# Shaping a minibinder against a DUF1904 protein

A leucine beside two glutamates marks this site on the target, a DUF1904 domain-containing protein from Entomoplasmatales. The binder has 79 residues and meets it with helices 3 and 4.

Target sequence: MPIIKFSGVTQQRVEEYAKKIDEIAELIVAKSENIMFIYEGSKIYPIKDGQSSIYISVEWMSRVDKEQLLTNHLVNFFKNDSDKVGVFFTDMNNKWYMNGNKIG

Starting binder: SSLYERAERAAERARRSGTEEDFQAFERLYDRVVNRTFTGANRDEAKIFLQALQQSAGNVDDKRQLVRGMMRLIRRLNQ

Modelled complex:
């Protein structure tokens, strides 16, 4: 179950990206109902020389072969929103529970 | 029939047969549709999915899912 968290980007842009959920699910071989998009409403420091950053954290049951594909998809969408688009992946390692049940 | 319609039929054939020959035939038509129809970020997005299909070694069910997503994507981008 992929969890995709967005920092340093507007809520509107996250909502626009999330509209692609069905295509994103097909890209990473997931079900759309299992993807969470989280808008974090945060600023990223330092802010320097007019440069800006977006930080995107992906927590999922690891799909190493899909990391670059999802990164490319995210960067393609957000490249005009910021000078830097950072994407970081964390493996859930079978530690994800939903409504009391282990789901991966 | 249009290039898009030919790609659509090739997608259906590839998903039904599951053969590498049919996936490759779809890839060729999909690439032509994308190059003719889209520019900029939309074309770049569509090509990310093509890369995913080309990297999808040996798993026919993953390839079927990708082909479905590729056609869904280009339909959305045309709206």

Every structure and outcome below is a model's prediction, with no experiment behind it. Each variant is built from the baseline, the best design so far, and compared with it.

## Gln45, Met55 and Thr62

The binder gets glutamine in place of Glu45, methionine in place of Gln55 and threonine in place of Asp62. Glu45 forms a salt bridge with target Lys20 and a hydrogen bond with target His73; the others graze the surface.

With these changes, it is predicted to bind far less strongly. No reliable pose emerges, so the cause stays open.

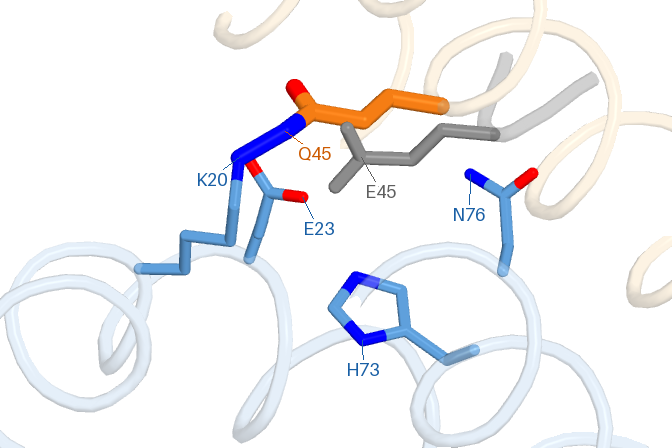
Glutamine (orange) in place of Glu45 (gray), with target Lys20 and His73 (blue). Only one of the repeated predictions is pictured each time, with dashes for its possible hydrogen bonds; a bond that most other predictions lack is treated as absent in the text.

## Arg45, Ser66 and Leu72

This variant has arginine in place of Glu45, serine in place of Leu66 and leucine in place of Arg72. The originals contact target Lys20, Leu27 and Glu26, respectively.

The model says the interface weakens greatly, and it cannot place the binder convincingly. Removing two salt bridges and a hydrophobic contact together may be too much.

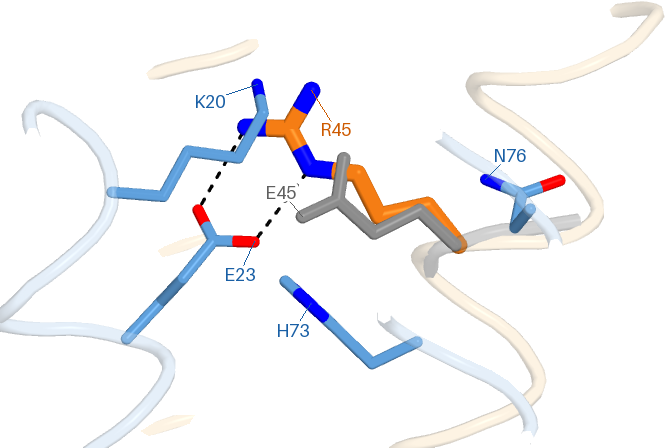
Arginine in place of Glu45, with target Lys20 and His73.

## Glu41 and Asn44

Helix 3 takes glutamate in place of Ala41, whose backbone bonds to target Asn76, and asparagine in place of Asp44, which pairs with target Lys79.

Against the baseline, this ranks higher for predicted binding, and both changes stay. Glu41 keeps the backbone bond, rests against target Asn76 and hydrogen-bonds to target Asn80, while Asn44 bonds to target Asn76. This polar network plausibly outweighs the lost salt bridge.

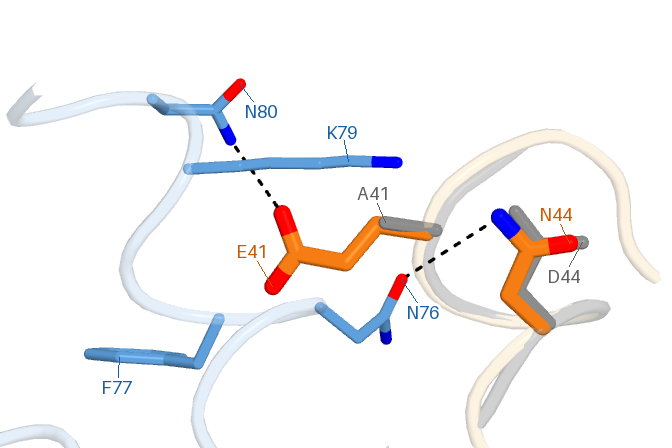
Glutamate and asparagine in place of Ala41 and Asp44, with target Asn76, Lys79 and Asn80.

## Lys41 and Asn62

Next come lysine in place of Glu41, the partner of target Asn76 and Asn80, and asparagine in place of Asp62, which lies against target Val29.

Predicted recognition is far poorer, with no dependable pose. Reversing the charge at 41 could disrupt the polar network, though neither change is tested alone.

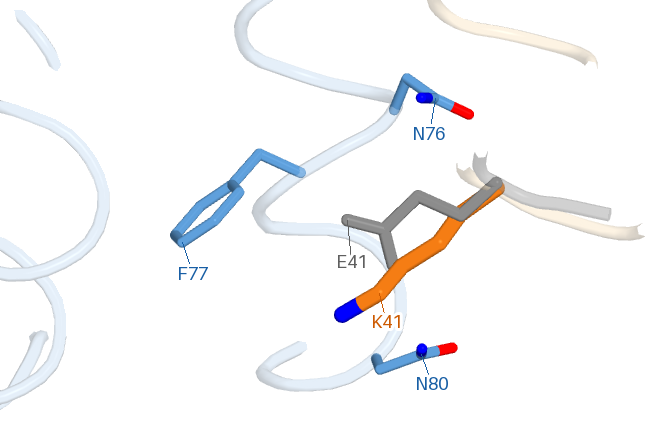
Lysine in place of Glu41, with target Asn76 and Asn80.

## Asn55 and Gln73

Here we have asparagine in place of Gln55, which skims target Asp65 and Leu69, and glutamine in place of Leu73, which leans on target Glu23.

This variant is expected to bind less strongly. Asn55 loses steady contact and Gln73 hardly reaches target Glu23. Leucine may suit the nonpolar stem of that glutamate better than an amide does.

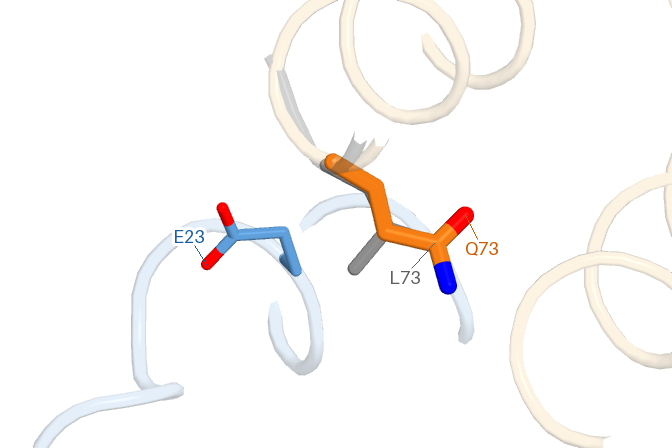
Glutamine in place of Leu73, with target Glu23.

## Lys65 and Asn72

Helix 4 gets lysine in place of Gln65, which touches target Glu26, Val29 and Ala30, and asparagine in place of Arg72, which touches target Asp22 and Glu23 and pairs with Glu26.

So changed, the binder is expected to bind about as strongly, and the baseline stands. Both new residues make only glancing contact and other helix 4 contacts lapse, while Glu41 gains target Phe77. The contacts don't explain the even result.

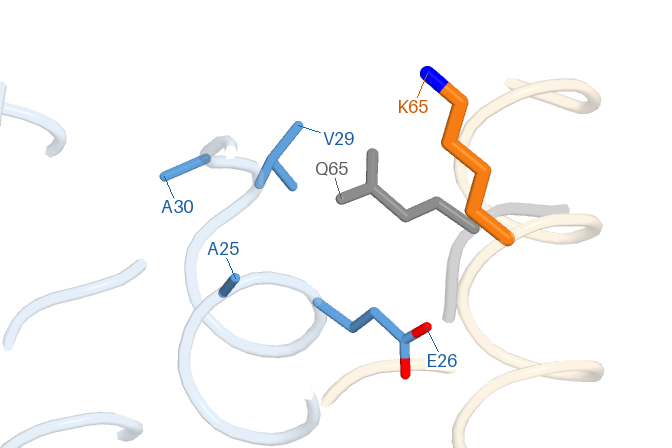
Lysine in place of Gln65, with target Glu26, Val29 and Ala30.

## Glu55, Glu62 and Lys65

This variant puts glutamate in place of both Gln55 and Asp62, and lysine in place of Gln65. Gln55 brushes target Asp65 and Leu69; the other two meet target Val29.

The model predicts a much weaker interface and settles on no pose. Repulsion between Glu55 and target Asp65 is one possibility.

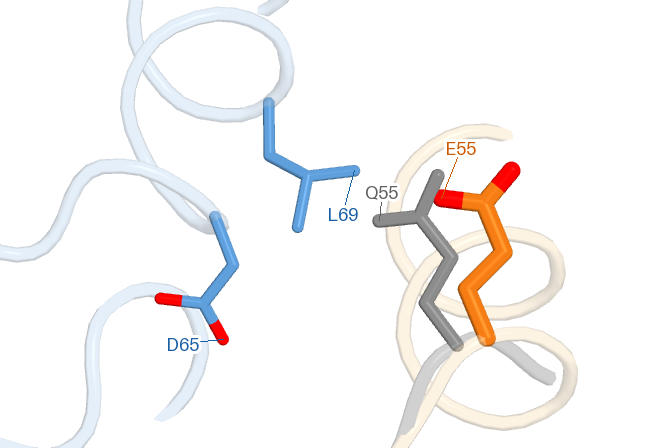
Glutamate in place of Gln55, overlaid on the baseline pose, with target Asp65 and Leu69.

## Thr56 and Ala76

Now take threonine in place of Ser56, which grazes target Lys66, and alanine in place of Arg76, which pairs with target Glu23 near Lys20.

The variant ranks below the baseline for predicted binding. Thr56 behaves like the serine, but Ala76 makes no steady contact, and Arg68 loses its bridge to target Glu26. Less charge pairing with this acidic helix is the likely cost.

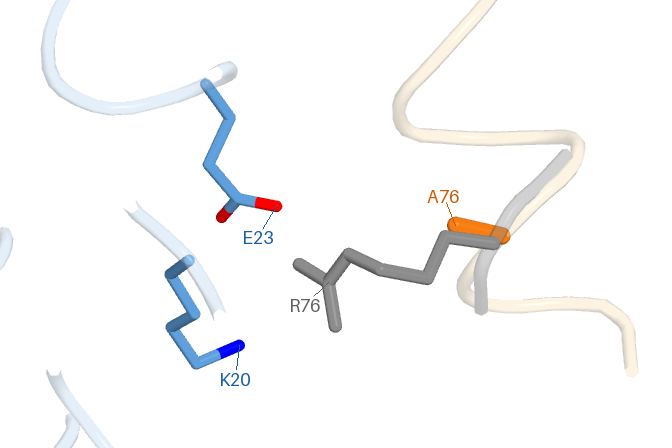
Alanine in place of Arg76, with target Lys20 and Glu23.

## Leu48 and Ala56

The changes are leucine in place of Ile48, which nestles against target Leu27, Asn72 and His73, and alanine in place of Ser56, beside target Lys66.

Modelled recognition is poorer. Leu48 loses target Leu27, and Ala56 has no steady partner. Leucine and isoleucine are the same size, so where the side chain branches probably matters here.

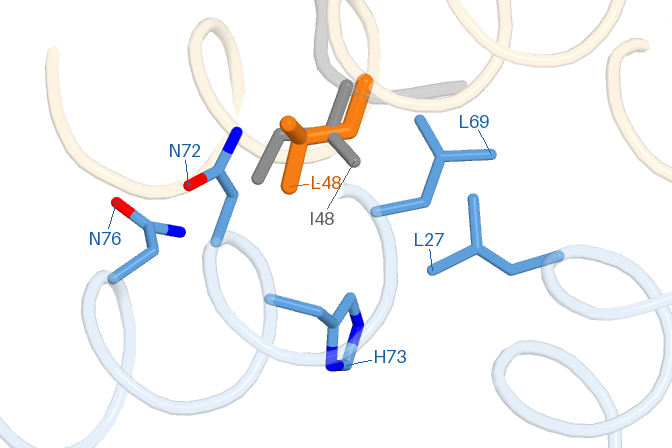
Leucine in place of Ile48, with target Leu27, Asn72 and His73.

## Trp49 and Tyr68

This variant carries tryptophan in place of Phe49, which covers target Glu23, Leu27 and His73, and tyrosine in place of Arg68, which pairs with target Glu26.

It is predicted to bind far less strongly. Trp49 meets target Glu23 and Glu26 but misses Leu27, Tyr68 is disengaged, and helix 4 loses packing against target Leu27 and Val29. The larger ring may wedge the surfaces apart.

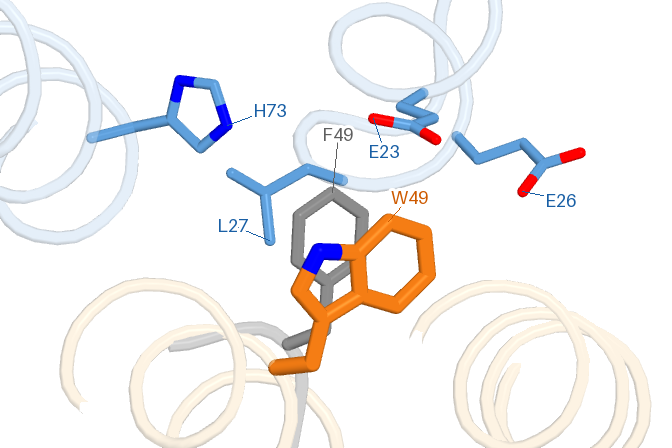
Tryptophan in place of Phe49, with target Glu23, Glu26 and Leu27.

## Thr45, Met49 and Trp55

Helix 3 takes threonine in place of Glu45, methionine in place of Phe49 and tryptophan in place of Gln55. The first two share target His73, while Gln55 skims target Leu69.

With these changes, binding is expected to be much weaker. No trustworthy pose appears; losing the central phenyl ring may contribute.

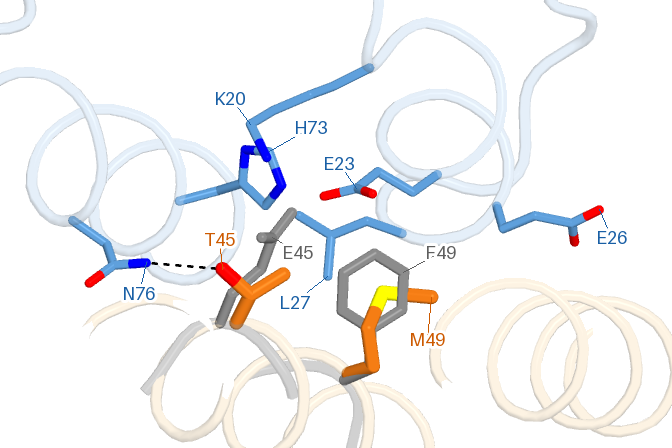
Threonine and methionine in place of Glu45 and Phe49, with target Lys20, Leu27 and His73.

## Ala41, Arg48 and Tyr68

Here it is alanine in place of Glu41, arginine in place of Ile48 and tyrosine in place of Arg68. Their partners include target Asn76, Leu27 and Glu26, respectively.

The model says the interface weakens sharply. The binder docks differently, with Arg48 pairing with target Glu16, Tyr68 bonding to target Gln51 and Asp83, and Ala41 free. The original hydrophobic patch probably cannot house a charge at 48.

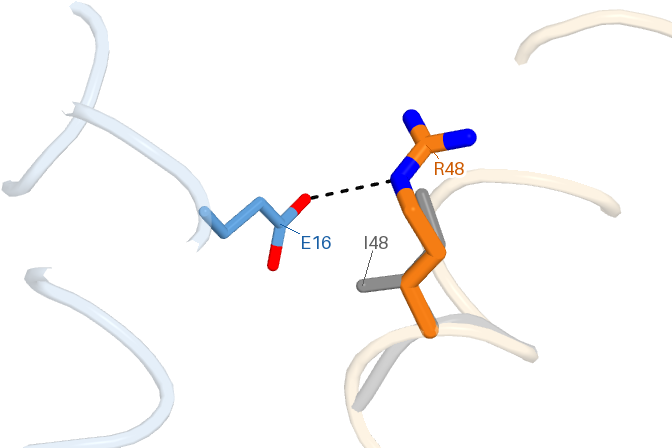
Arginine in place of Ile48, with the two binders overlaid beside target Glu16.

## Pro41, Tyr45 and Arg66

Next are proline in place of Glu41, tyrosine in place of Glu45 and arginine in place of Leu66. The originals touch target Asn76, His73 and Leu27, respectively.

Predicted binding ranks far below the baseline, without a credible pose. Proline can distort a helix and arginine suits hydrophobic contacts poorly, but these effects cannot be separated.

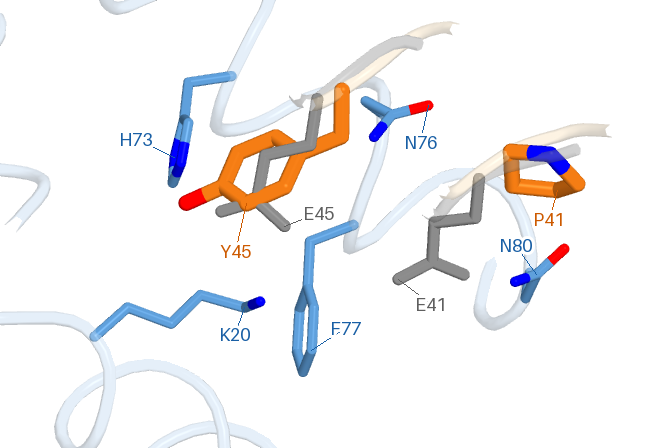
Proline and tyrosine in place of Glu41 and Glu45, overlaid on the baseline pose, with target His73 and Asn76.

## Arg4, Glu62 and Ala70

This variant has arginine in place of Tyr4, glutamate in place of Asp62 and alanine in place of Met70. Only Asp62 has a steady partner, target Val29.

Predicted recognition improves, and all three carry forward. Glu62 keeps that contact and forms a salt bridge with target Lys66, despite nearing target Asp65. Its extra reach is a plausible reason, though Arg4 and Ala70, still off the interface, could act indirectly.

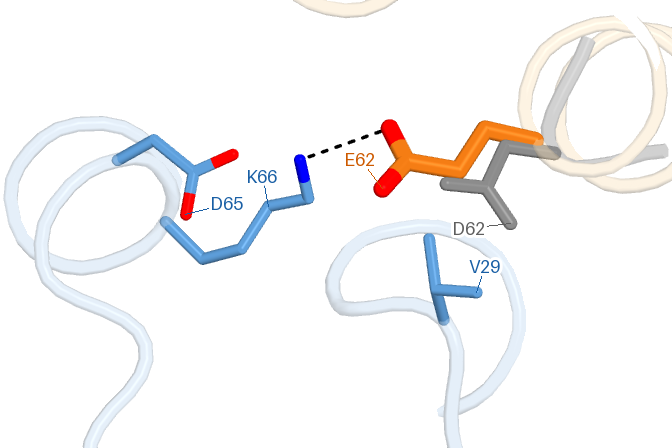
Glutamate in place of Asp62, with target Val29, Asp65 and Lys66.

## Ser45 and Asn72

Now consider serine in place of Glu45, which engages target Lys20 and His73, and asparagine in place of Arg72, currently paired with target Asp22 and Glu26.

This variant is predicted to bind more strongly, and it becomes the baseline. Ser45 hydrogen-bonds to target Asn76 and binder Asn72 to target Glu26, while Glu41, Asn44 and Phe49 gain packing. Shorter side chains may let the helices seat better, offsetting the lost salt bridges and a few other contacts.

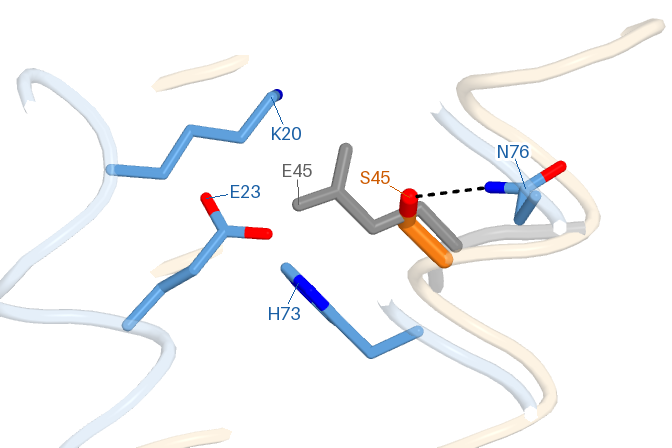
Serine in place of Glu45, with target Lys20, His73 and Asn76.

## Asp49, Phe51 and Ser66

The binder gets aspartate in place of Phe49, phenylalanine in place of Gln51 and serine in place of Leu66. Phe49 and Leu66 share target Leu27; Gln51 meets target Leu69 and Asn72.

So changed, it is predicted to bind far less strongly, with no clear pose. Stripping hydrophobic cover while putting an acid beside target Glu23 and Glu26 is a likely cause.

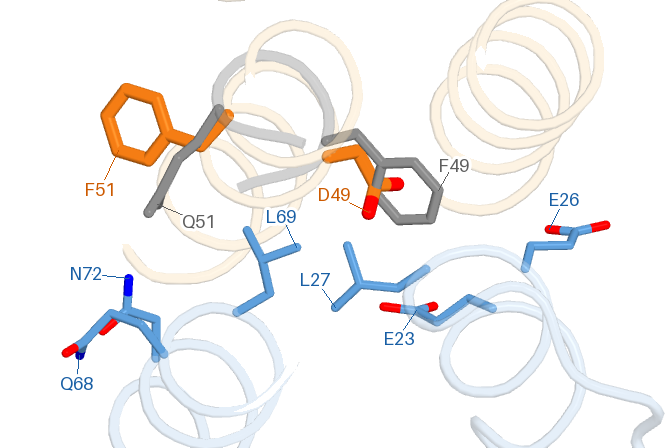
Aspartate and phenylalanine in place of Phe49 and Gln51, with target Glu23, Leu27 and Leu69.

## Thr17 and Arg19

These changes are threonine in place of Ser17, in helix 1, and arginine in place of Thr19, in a loop. Neither original holds the target.

The model says the interface is essentially unchanged, so the baseline stays. The new residues also lie away from the target, presumably explaining this.

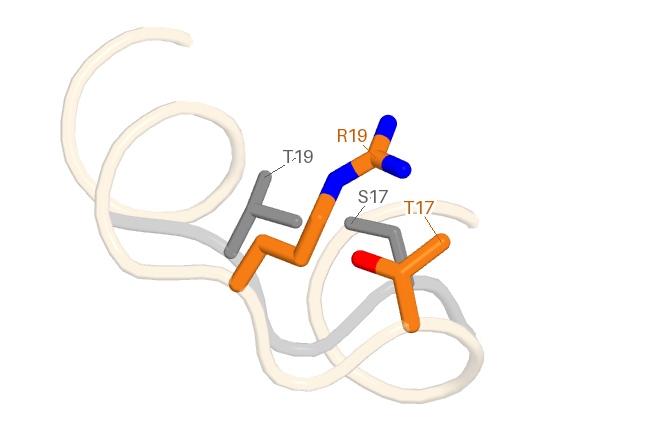
Threonine and arginine in place of Ser17 and Thr19, with no target residue nearby.

## Ala56, Leu65 and Asn69

This variant has alanine in place of Ser56, leucine in place of Gln65 and asparagine in place of Gly69. The originals only brush target Lys66, Val29 and Glu26, respectively.

It ranks above the baseline for predicted binding, and all three stay. Ala56 and Leu65 touch little or nothing, but Asn69 rests on target Glu26 and hydrogen-bonds to its backbone, a plausible contributor. Elsewhere some packing is lost, while Glu41 pairs with target Lys20 and Ser45 bonds to target Glu23.

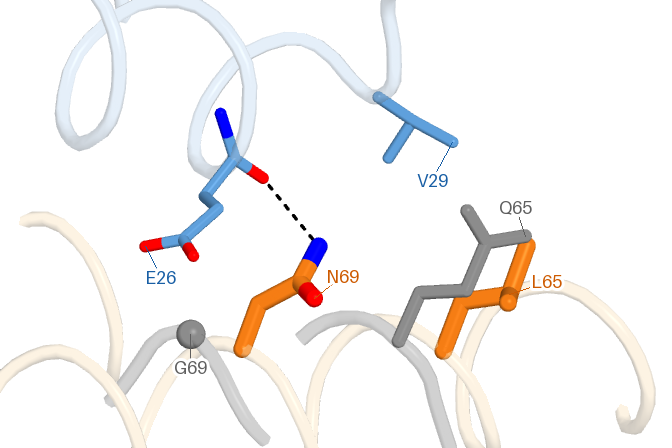
Asparagine and leucine in place of Gly69 and Gln65, with target Glu26 and Val29.

## What the target wants

That variant is the best overall, with a confidently modelled interface and far better predicted binding than the start. It carries Arg4, Glu41, Asn44, Ser45, Ala56, Glu62, Leu65, Asn69, Ala70 and Asn72.

Final binder: SSLRERAERAAERARRSGTEEDFQAFERLYDRVVNRTFTGENRNSAKIFLQALQQAAGNVDEKRLLVRNAMNLIRRLNQ

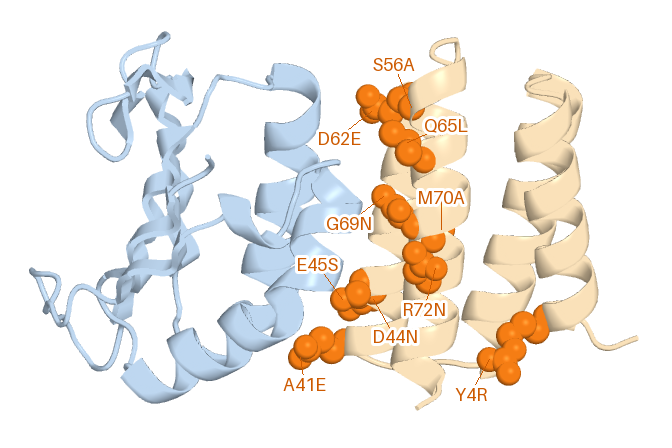
The final complex, target pale blue and binder pale orange, with changed side chains as orange spheres.

Since changes always come in groups, individual preferences are inferences. The predictions favor a closely fitted hydrophobic center: Ile48 and Phe49 over target Leu27, Gln51 and Ala52 against target Leu69, and Leu66 on target Val29.

Around it, they favor short hydrogen-bonding side chains, with Asn44 and Ser45 at target Asn76, and binder Asn69 and Asn72 at target Glu26. Leu73 covers target Glu23. Complementary charges belong at the edges, where Glu41, Glu62 and Arg76 pair with target Lys20, Lys66 and Glu26, respectively.

They disfavor reshaping or charging binder positions 48 and 49, making 66 or 73 polar, putting lysine or proline at 41 or bulk at 45, and trimming Arg76.